# A nanobody against the RNA 2',3'-cyclic phosphodiesterase of a Pseudomonadota bacterium

Target, RNA 2',3'-cyclic phosphodiesterase: MDRLFVALPLPETVADACVRLSTGLQGASWMRPGNHHLTLRFIGEVDGATARNVADALADVNAAPFTLALRDIGVFGERRKARVLWAGVTDSPPLLALQARIERVLVQLGLEPERRKYAPHVTLARLKAPAPARLVRYLEDHAGFMTTAWTVDCFQLYSSFLAHEGAIHRVEAEYPLDLRVR

Starting nanobody, numbered sequentially from its first residue: QVKLEESGGGSVQTGGSLRLTCAASGRTSRIKQMGWFRQAPGKEREFVSGIDYRGGVTGYADSVKGRFTISRDNAKNTVDLQMNSLKPEDTAIYYCAASRALVNMEGGPFTFYWGQGTQVTVSS

Predicted structure:
């Protein structure tokens, strides 16, 4: 069984910015340096035949390269039970279009449709009952967070397995985005 | 969609050289990586070398490093394998392979386009 997801890698400068945010909040389990990524579609555990079919089908996704930057800090969950601290992305219709195409290809292959609305973000930490005042202060201290922009010129298929020190991600395939437009 | 045709196989003596060529035709614009595999009698097919669409070498099997060189001609849609210092252990059917993604050709859950193969025989 392979545990799969589709994501955008971050350039080193952007990943370093995420690492620099990874301090100053008690109760945060920070994402491991090197693991920061922008998820396009979680797939989960699949058998080897399905993994091959997923990898092949993703090659049918066509898109032009586009620009992104990370922007803003936020949380998922309610204020009393914030669970995920994240960095957001600048508004990007091309990103949403790419995600939609990946979703369509995988649903046509037979995977269950994702029911949640796609919310682009980079996970910074899982949160264990942070004090509300400290969380608010952390968000205020990093208000205005912004990275330099970069060109998204590929997406990647990852496999994941859980180790003692957290998840380990491996790139199984990379799909370049070409300048050719449909 | 994509057809791969190998050429350049044959017989040589130990220490000799051969150059294999794989020509791709059809919808070649979707090919992101090409490479070579080989299968000796009674053995499983094994990875030899790979190269991406930009001309970057993606790998060599340890058994051929320093002796084999993979290269790409974008104008002709061909990939060549220059095989020098050949040994009897290099005797095999050599297959061209192509992928629509950049993958680890030594493993992973991937389907390739395949050529029909070309025989390389290295005698003592």
């Amino acid at each position: 069984m392979d545990r799969l997801f589709v994501a955008l890698p971050l350039p080193e400068t952007v990943a370093d910015a995420c690492v620099r945010l990874s301090t100053g909040l008690q109760g945060a389990s920070w994402m491991r340096p090197g693991n920061h990524h922008l998820t396009l579609r979680f797939i989960g555990e699949v058998d080897g035949a399905t993994a091959r079919n997923v990898a092949d089908a993703l090659a049918d996704v066509n898109a032009a390269p586009f620009t992104l930057a990370l922007r803003d800090i936020g949380v998922f969950g309610e204020r009393r039970k914030a669970r995920v601290l994240w960095a957001g992305v600048t508004d990007s219709p091309p990103l949403l279009a790419l995600q939609a195409r990946i979703e369509r290809v995988l649903v046509q292959l037979g995977l269950e449709p994702e029911r949640r609305k796609y919310a682009p973000h980079v996970t910074l930490a899982r949160l264990k009952a942070p004090a509300p005042a400290r969380l608010v202060r952390y968000l205020e201290d990093h208000a205005g967070f912004m990275t330099t922009a970069w060109t998204v010129d590929c997406f990647q298929l990852y496999s994941s397995f859980l180790a003692h020190e957290g998840a380990i991600h491996r790139v199984e395939a990379e799909y370049p985005l070409d300048l050719r437009v449909r | 969609q994509v057809k791969l045709e190998e050429s350049g196989g044959g017989s040589v003596q130990t220490g000799g050289s051969l150059r294999l060529t794989c020509a791709a035709s059809g919808r070649t614009s979707r090919i992101k990586q090409m490479g070579w595999f080989r299968q000796a009698p009674g053995k499983e097919r094994e990875f030899v070398s790979g190269i991406d669409y930009r001309g970057g070498v993606t790998g060599y099997a340890d058994s051929v490093k320093g002796r084999f060189t993979i290269s790409r001609d974008n104008a002709k849609n061909t990939v060549d394998l220059q095989m020098n210092s050949l040994k009897p252990e290099d005797t095999a059917i050599y297959y061209c392979a192509a992928s629509r993604a950049l993958v680890n050709m030594e493993g992973g859950p991937f389907t390739f386009y395949w050529g029909q193969g070309t025989q390389v025989t290295v005698s003592s």

The structures and binding effects described here were all computed; none was measured.

## 1. S29D and L102K

The first design changed two binder residues. S29, in CDR1, only grazed the target's R180. L102, in CDR3, paired backbone to backbone with the target's strand residue E174, and its side chain lay against E174 and P176. The S29D/L102K variant was predicted to leave this binder far less able to bind the target, so the starting nanobody remained the current lead. Neither new residue could be placed reliably. Lysine probably gave up the greasy contact that leucine made with P176, though the two changes cannot be separated.

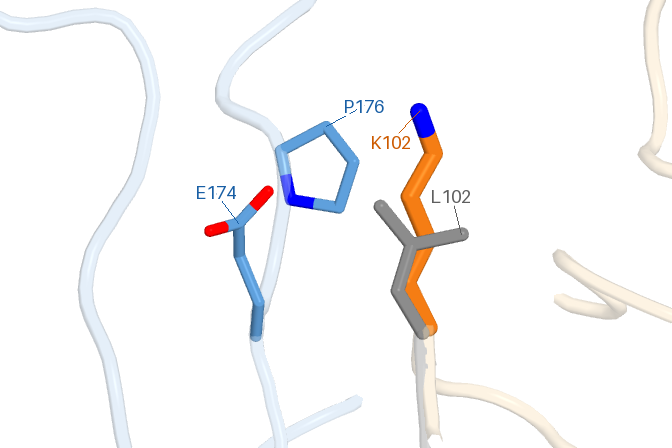
Close-up of L102K near the target's E174 and P176, with the old side chain in gray, the new one in orange and target residues in blue. Dashes in these pictures mark polar contacts in a single prediction; the description keeps to bonds found in a majority of the models.

## 2. L102S

This design changed L102 alone, the same CDR3 residue resting on the target's E174 and P176. Had L102S gone ahead, the current lead would have been much the better binder, according to the prediction, and it was kept. The model gave no dependable placement for S102. Serine is small and polar, so it probably could not replace leucine's nonpolar surface against P176.

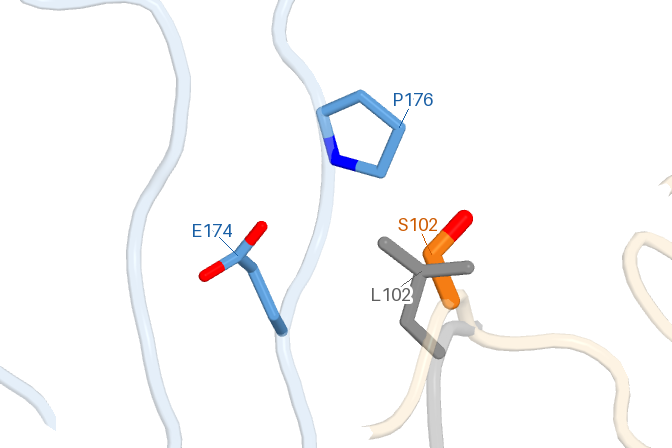
Close-up of L102S beside the target's E174 and P176.

## 3. F110E

F110, also in CDR3, sat against the target's helix residue A55 and strand residues E172 and A173. This design replaced its aromatic ring with an acid. Per the model, F110E probably lowered affinity for the target by a large margin, and the current lead stood. The model could not settle on a position for E110. A likely reason is charge: the change brought a negative side chain towards E172, which is itself acidic.

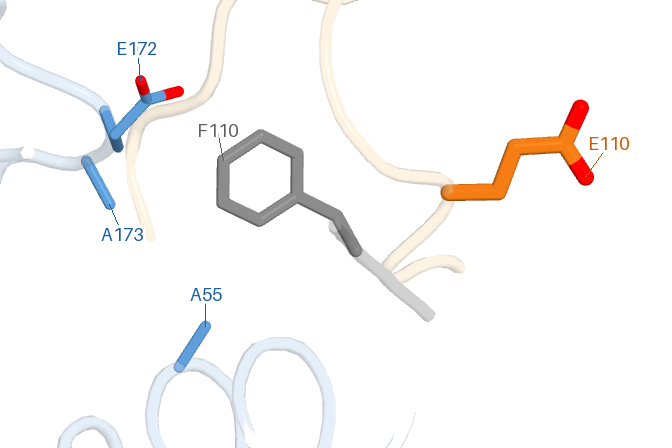
Close-up of F110E, laid onto the earlier design's pose, with the target's A55, E172 and A173.

## 4. R100F and P109E

Two CDR3 residues changed here. The side chain of R100 hydrogen-bonded to the backbone of the target's D56, formed a salt bridge with D60 and lay along A59, all on one helix. P109 rested on A51 and R52, earlier in that helix. The variant's predicted affinity for the target decreased, and the current lead was retained. The binder was modelled in a different pose, with F100 against the target's L139 and E140, and E109 in a salt bridge with R80. Phenylalanine has no charge to offer D60, which may be why the original pose was lost, but P109E could have contributed.

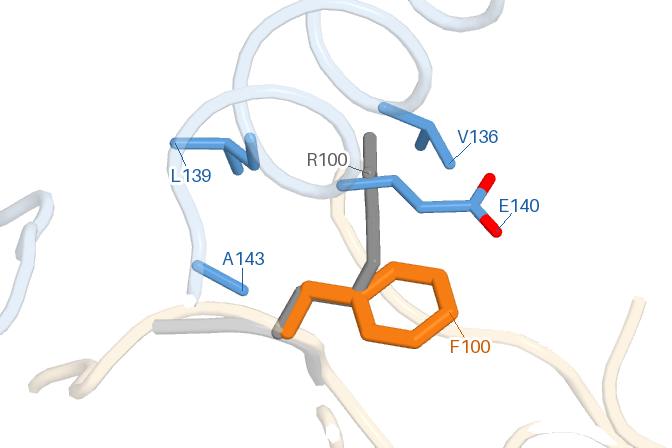
Close-up of R100F with the old binder laid onto the new pose, showing the target's V136, L139, E140 and A143.

## 5. Y53W and G108L

Y53, in CDR2, leaned on the target's P176, while G108, in CDR3, just brushed E172. The design with both changes was predicted to be less able to bind the target, and the current lead did not change. W53 still reached P176, but L108 found no lasting contact and the pose shifted. F110 gained a contact with the target's R52, while K32 lost its salt bridge with D178 and T111 its hydrogen bond to D56. Leucine's bulk in place of glycine may have disturbed the loop, though the tryptophan cannot be excluded as a cause.

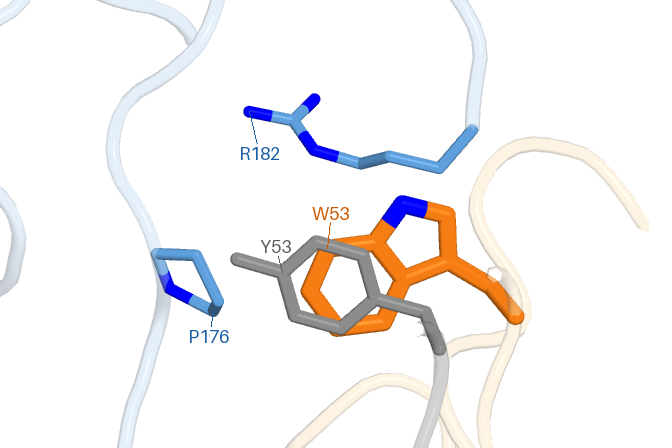
Close-up of Y53W near the target's P176 and R182.

## 6. L102F and P109I

This design enlarged L102, which lay on the target's E174 and P176, and replaced P109, which lay on A51 and R52. Had the pair gone ahead, the current lead would have been the better binder by prediction, so it was kept. F102 preserved the backbone pairing with E174 and the contact with P176. I109 reached the target's L4, A51 and E172. Elsewhere, Y53 came away from P176, and T111 lost its hydrogen bond to D56. The larger ring at 102 may have fitted less well, but the contacts do not settle which change did the harm.

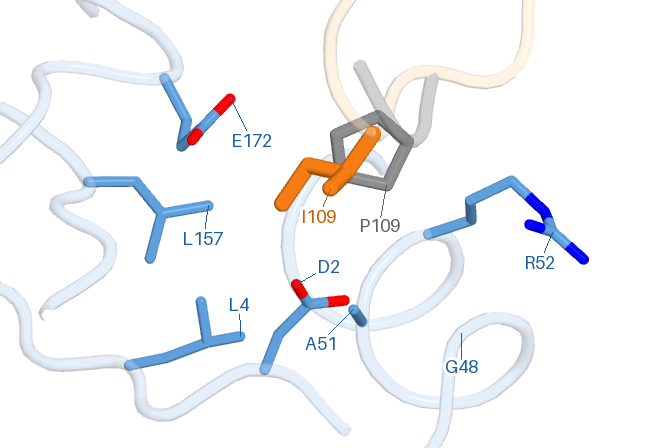
Close-up of P109I with the target's D2, L4, G48, A51, R52, L157 and E172.

## 7. R30K and F110R

R30, in CDR1, skimmed the target's A59, D60 and N62. F110 still sat against A55, E172 and A173, and this time its ring was exchanged for a positive charge. Per the model, R30K with F110R probably boosted affinity for the target, and the pair was carried forward as the new current lead. K30 only skimmed N62, and T111 lost its hydrogen bond to D56. R110 was modelled close to the target's R170, a like charge that should not help. The listed contacts therefore do not explain the gain; a positive charge in the neighbourhood of E172 is one possibility.

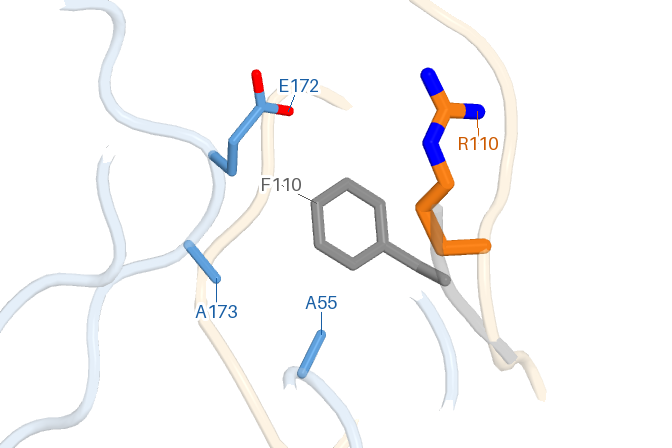
Close-up of F110R with the target's A55, E172 and A173.

## 8. L102M and V103I

Two neighbouring CDR3 residues changed together. L102 held its backbone pairing with the target's E174 and lay against P176; V103 lay against A173. The variant's affinity for the target was predicted to decrease sharply, and the current lead stayed in place. Yet M102 kept the pairing and touched both E174 and P176, and I103 still met A173. These contacts do not account for so large a loss.

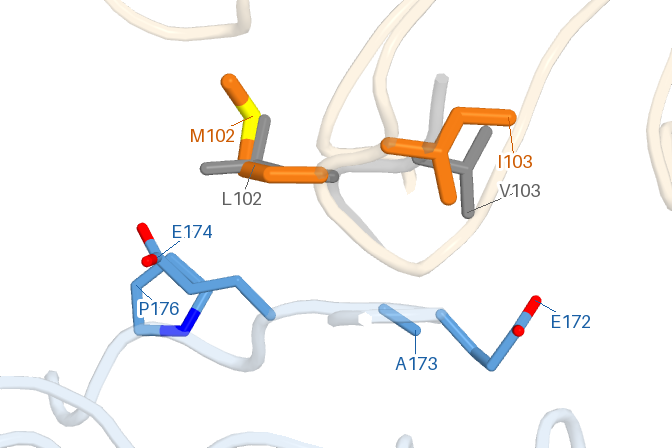
Close-up of L102M and V103I with the target's E172, A173, E174 and P176.

## 9. S29V and Y53R

In the current lead, S29 rested on the target's R182 and Y53 on P176. This design made the first nonpolar and the second positively charged. It was predicted to be far less able to bind the target, and the current lead was unchanged. Neither V29 nor R53 had a trustworthy placement. Arginine at 53 removed an aromatic ring and added a positive charge in an area that includes the target's R182, which may have been unfavourable, but S29V was not tested apart from it.

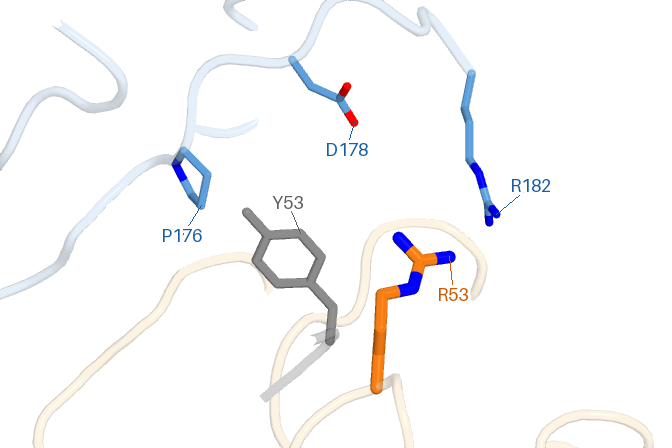
Close-up of Y53R near the target's P176, D178 and R182.

## 10. K32L and A101K

K32, in CDR1, contacted the target's P176 and formed a salt bridge with D178. A101, in CDR3, touched Y175. Had both changes gone ahead, the current lead would have been by far the better binder, on the model's reckoning, and it was kept. L32 rested on P176 and L179. K101 lay against A55, A173 and Y175 and formed a salt bridge with D56, but the pose shifted. The long lysine may have been too large for a place that held alanine, an added salt bridge notwithstanding.

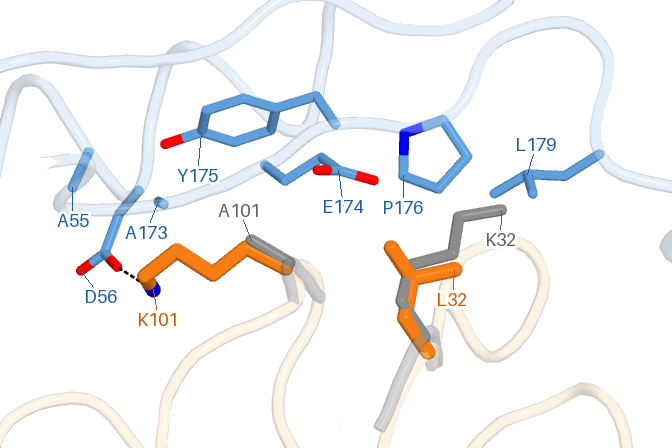
Close-up of A101K and K32L with the target's A55, D56, A173, E174, Y175, P176 and L179.

## 11. F112L

F112, near the end of CDR3, had no lasting contact with the target. This design changed it alone, to a smaller nonpolar residue. Per the model, F112L probably boosted affinity for the target, and it joined the current lead. L112 did no more than graze the target's R52, so direct contact does not explain the improvement. An effect on the loop's own shape is possible but not shown.

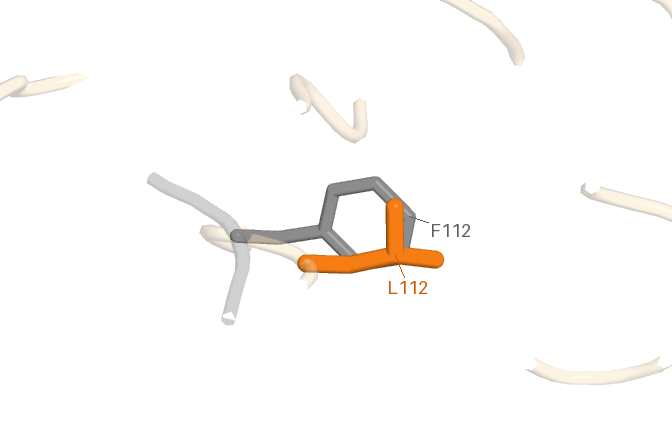
Close-up of F112L, where no target residue is close enough to be drawn.

## 12. S29D and R110P

S29 had no lasting contact at this stage, and R110 merely brushed the target's G48 and R52. The variant's predicted affinity for the target decreased greatly, and the current lead was left as it was. D29 also made no steady contact. P110 lay against R52 and formed a hydrogen bond to it through its own backbone. Proline removed the positive charge at 110, which may have mattered beside an acidic residue such as E172, but S29D changed charge as well.

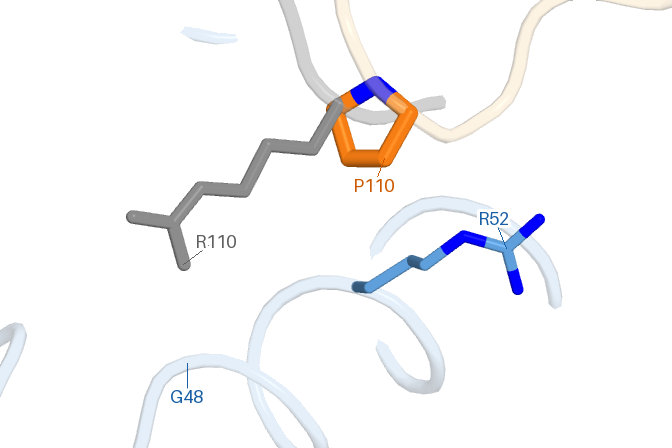
Close-up of R110P with the target's G48 and R52.

## 13. K32L and T111L

K32L returned with a different partner. K32 now lay on the target's P176 without its earlier salt bridge, and T111, in CDR3, rested on A55. The design with both leucines was predicted to be better able to bind the target, and it became the current lead. L32 covered P176 and L179, while L111 spread over A51, R52, A55 and E172. Elsewhere, R27 gained a salt bridge with D60, and K30 reached L179 and the backbone of V61, though Y53 left P176. The extra nonpolar surface probably helped, without showing which leucine mattered more.

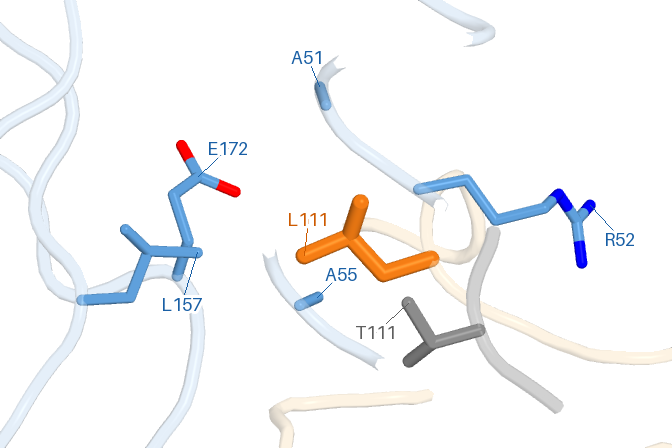
Close-up of T111L with the target's A51, R52, A55, L157 and E172.

## 14. R100I

R100 now formed salt bridges with both D56 and D60 on the target's helix, kept its hydrogen bond to the backbone of D56 and lay along A59. This design changed it alone. Had R100I gone ahead, the current lead would have been much the better binder, the model suggested, and it was retained. I100 still rested on D56 and A59. K30 picked up a salt bridge with D60 and A101 a contact with A173, but K30 lost its hydrogen bonds to N62 and to the backbones of A59 and V61. The likeliest reason is that isoleucine cannot pair with the two acids.

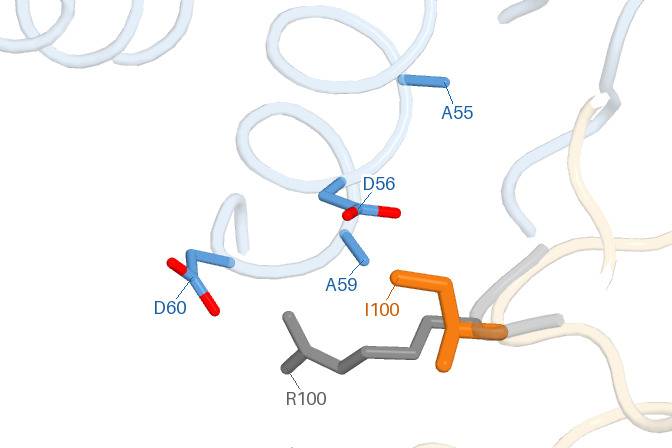
Close-up of R100I with the target's A55, D56, A59 and D60.

## 15. S99A and G108S

Neither of these CDR3 residues held a steady contact with the target beforehand. Per the model, S99A with G108S probably boosted affinity for the target, and both changes were carried forward. A99 still made no steady contact, but S108 hydrogen-bonded to the target's R170 and E172. G107 also bonded to R170 through its backbone, L102 regained E174, and R110 settled against D2. Serine's small polar side chain suits two charged neighbours, which may explain the gain, although S99A was never tested alone.

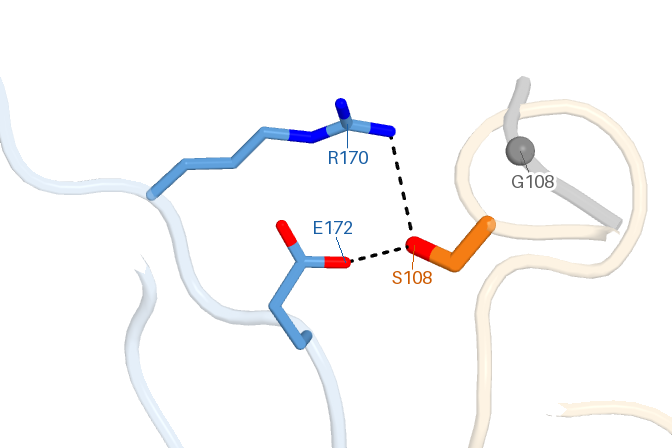
Close-up of G108S with the target's R170 and E172.

This last design was the overall best, predicted to bind far better than the starting nanobody: QVKLEESGGGSVQTGGSLRLTCAASGRTSKILQMGWFRQAPGKEREFVSGIDYRGGVTGYADSVKGRFTISRDNAKNTVDLQMNSLKPEDTAIYYCAAARALVNMEGSPRLLYWGQGTQVTVSS

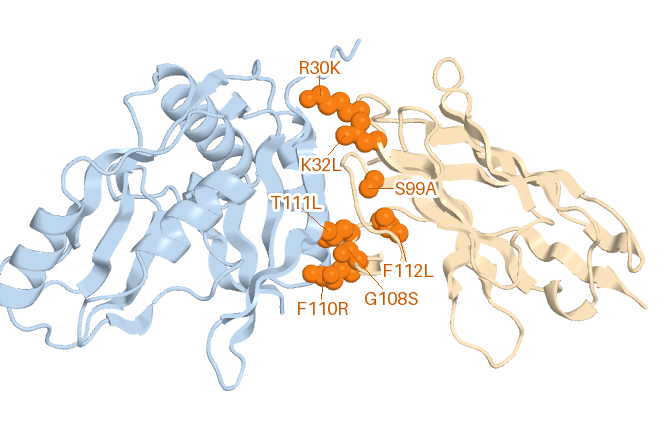
The whole final complex, with the target in pale blue, the binder in pale orange and the side chains that differ from the start as orange spheres.

## What this target wants from a binder

The predictions favor a CDR3 that joins the target's helix to its neighbouring strand. At 100, they favor arginine facing the acids D56 and D60: isoleucine alone cost a great deal, and phenylalanine also lost, though in a pair. At 102, leucine against E174 and P176 is the safest choice. Serine alone failed badly, and lysine, phenylalanine and methionine each failed in company.

At 110, arginine is favored near D2 and E172, although it arrived with R30K and lies close to R170. Glutamate there should be avoided, and proline did poorly alongside S29D. At 108, a small polar serine looks suitable between R170 and E172, while bulky leucine came in a losing pair. Leucines at 32 and 111 are favored together, over P176 and L179 and over the helix. Leucine at 112 helped by itself, for reasons the contacts do not reveal.

Other advice is more tentative. Lysine at 30 appears useful for reaching N62 and the backbones of A59 and V61. Alanine at 101, tyrosine at 53, proline at 109 and serine at 29 are best left alone, since every replacement tried there was in a losing pair. Above all, a new contact is not enough: the salt bridges gained by E109 and K101 both came with a changed pose and weaker predicted binding.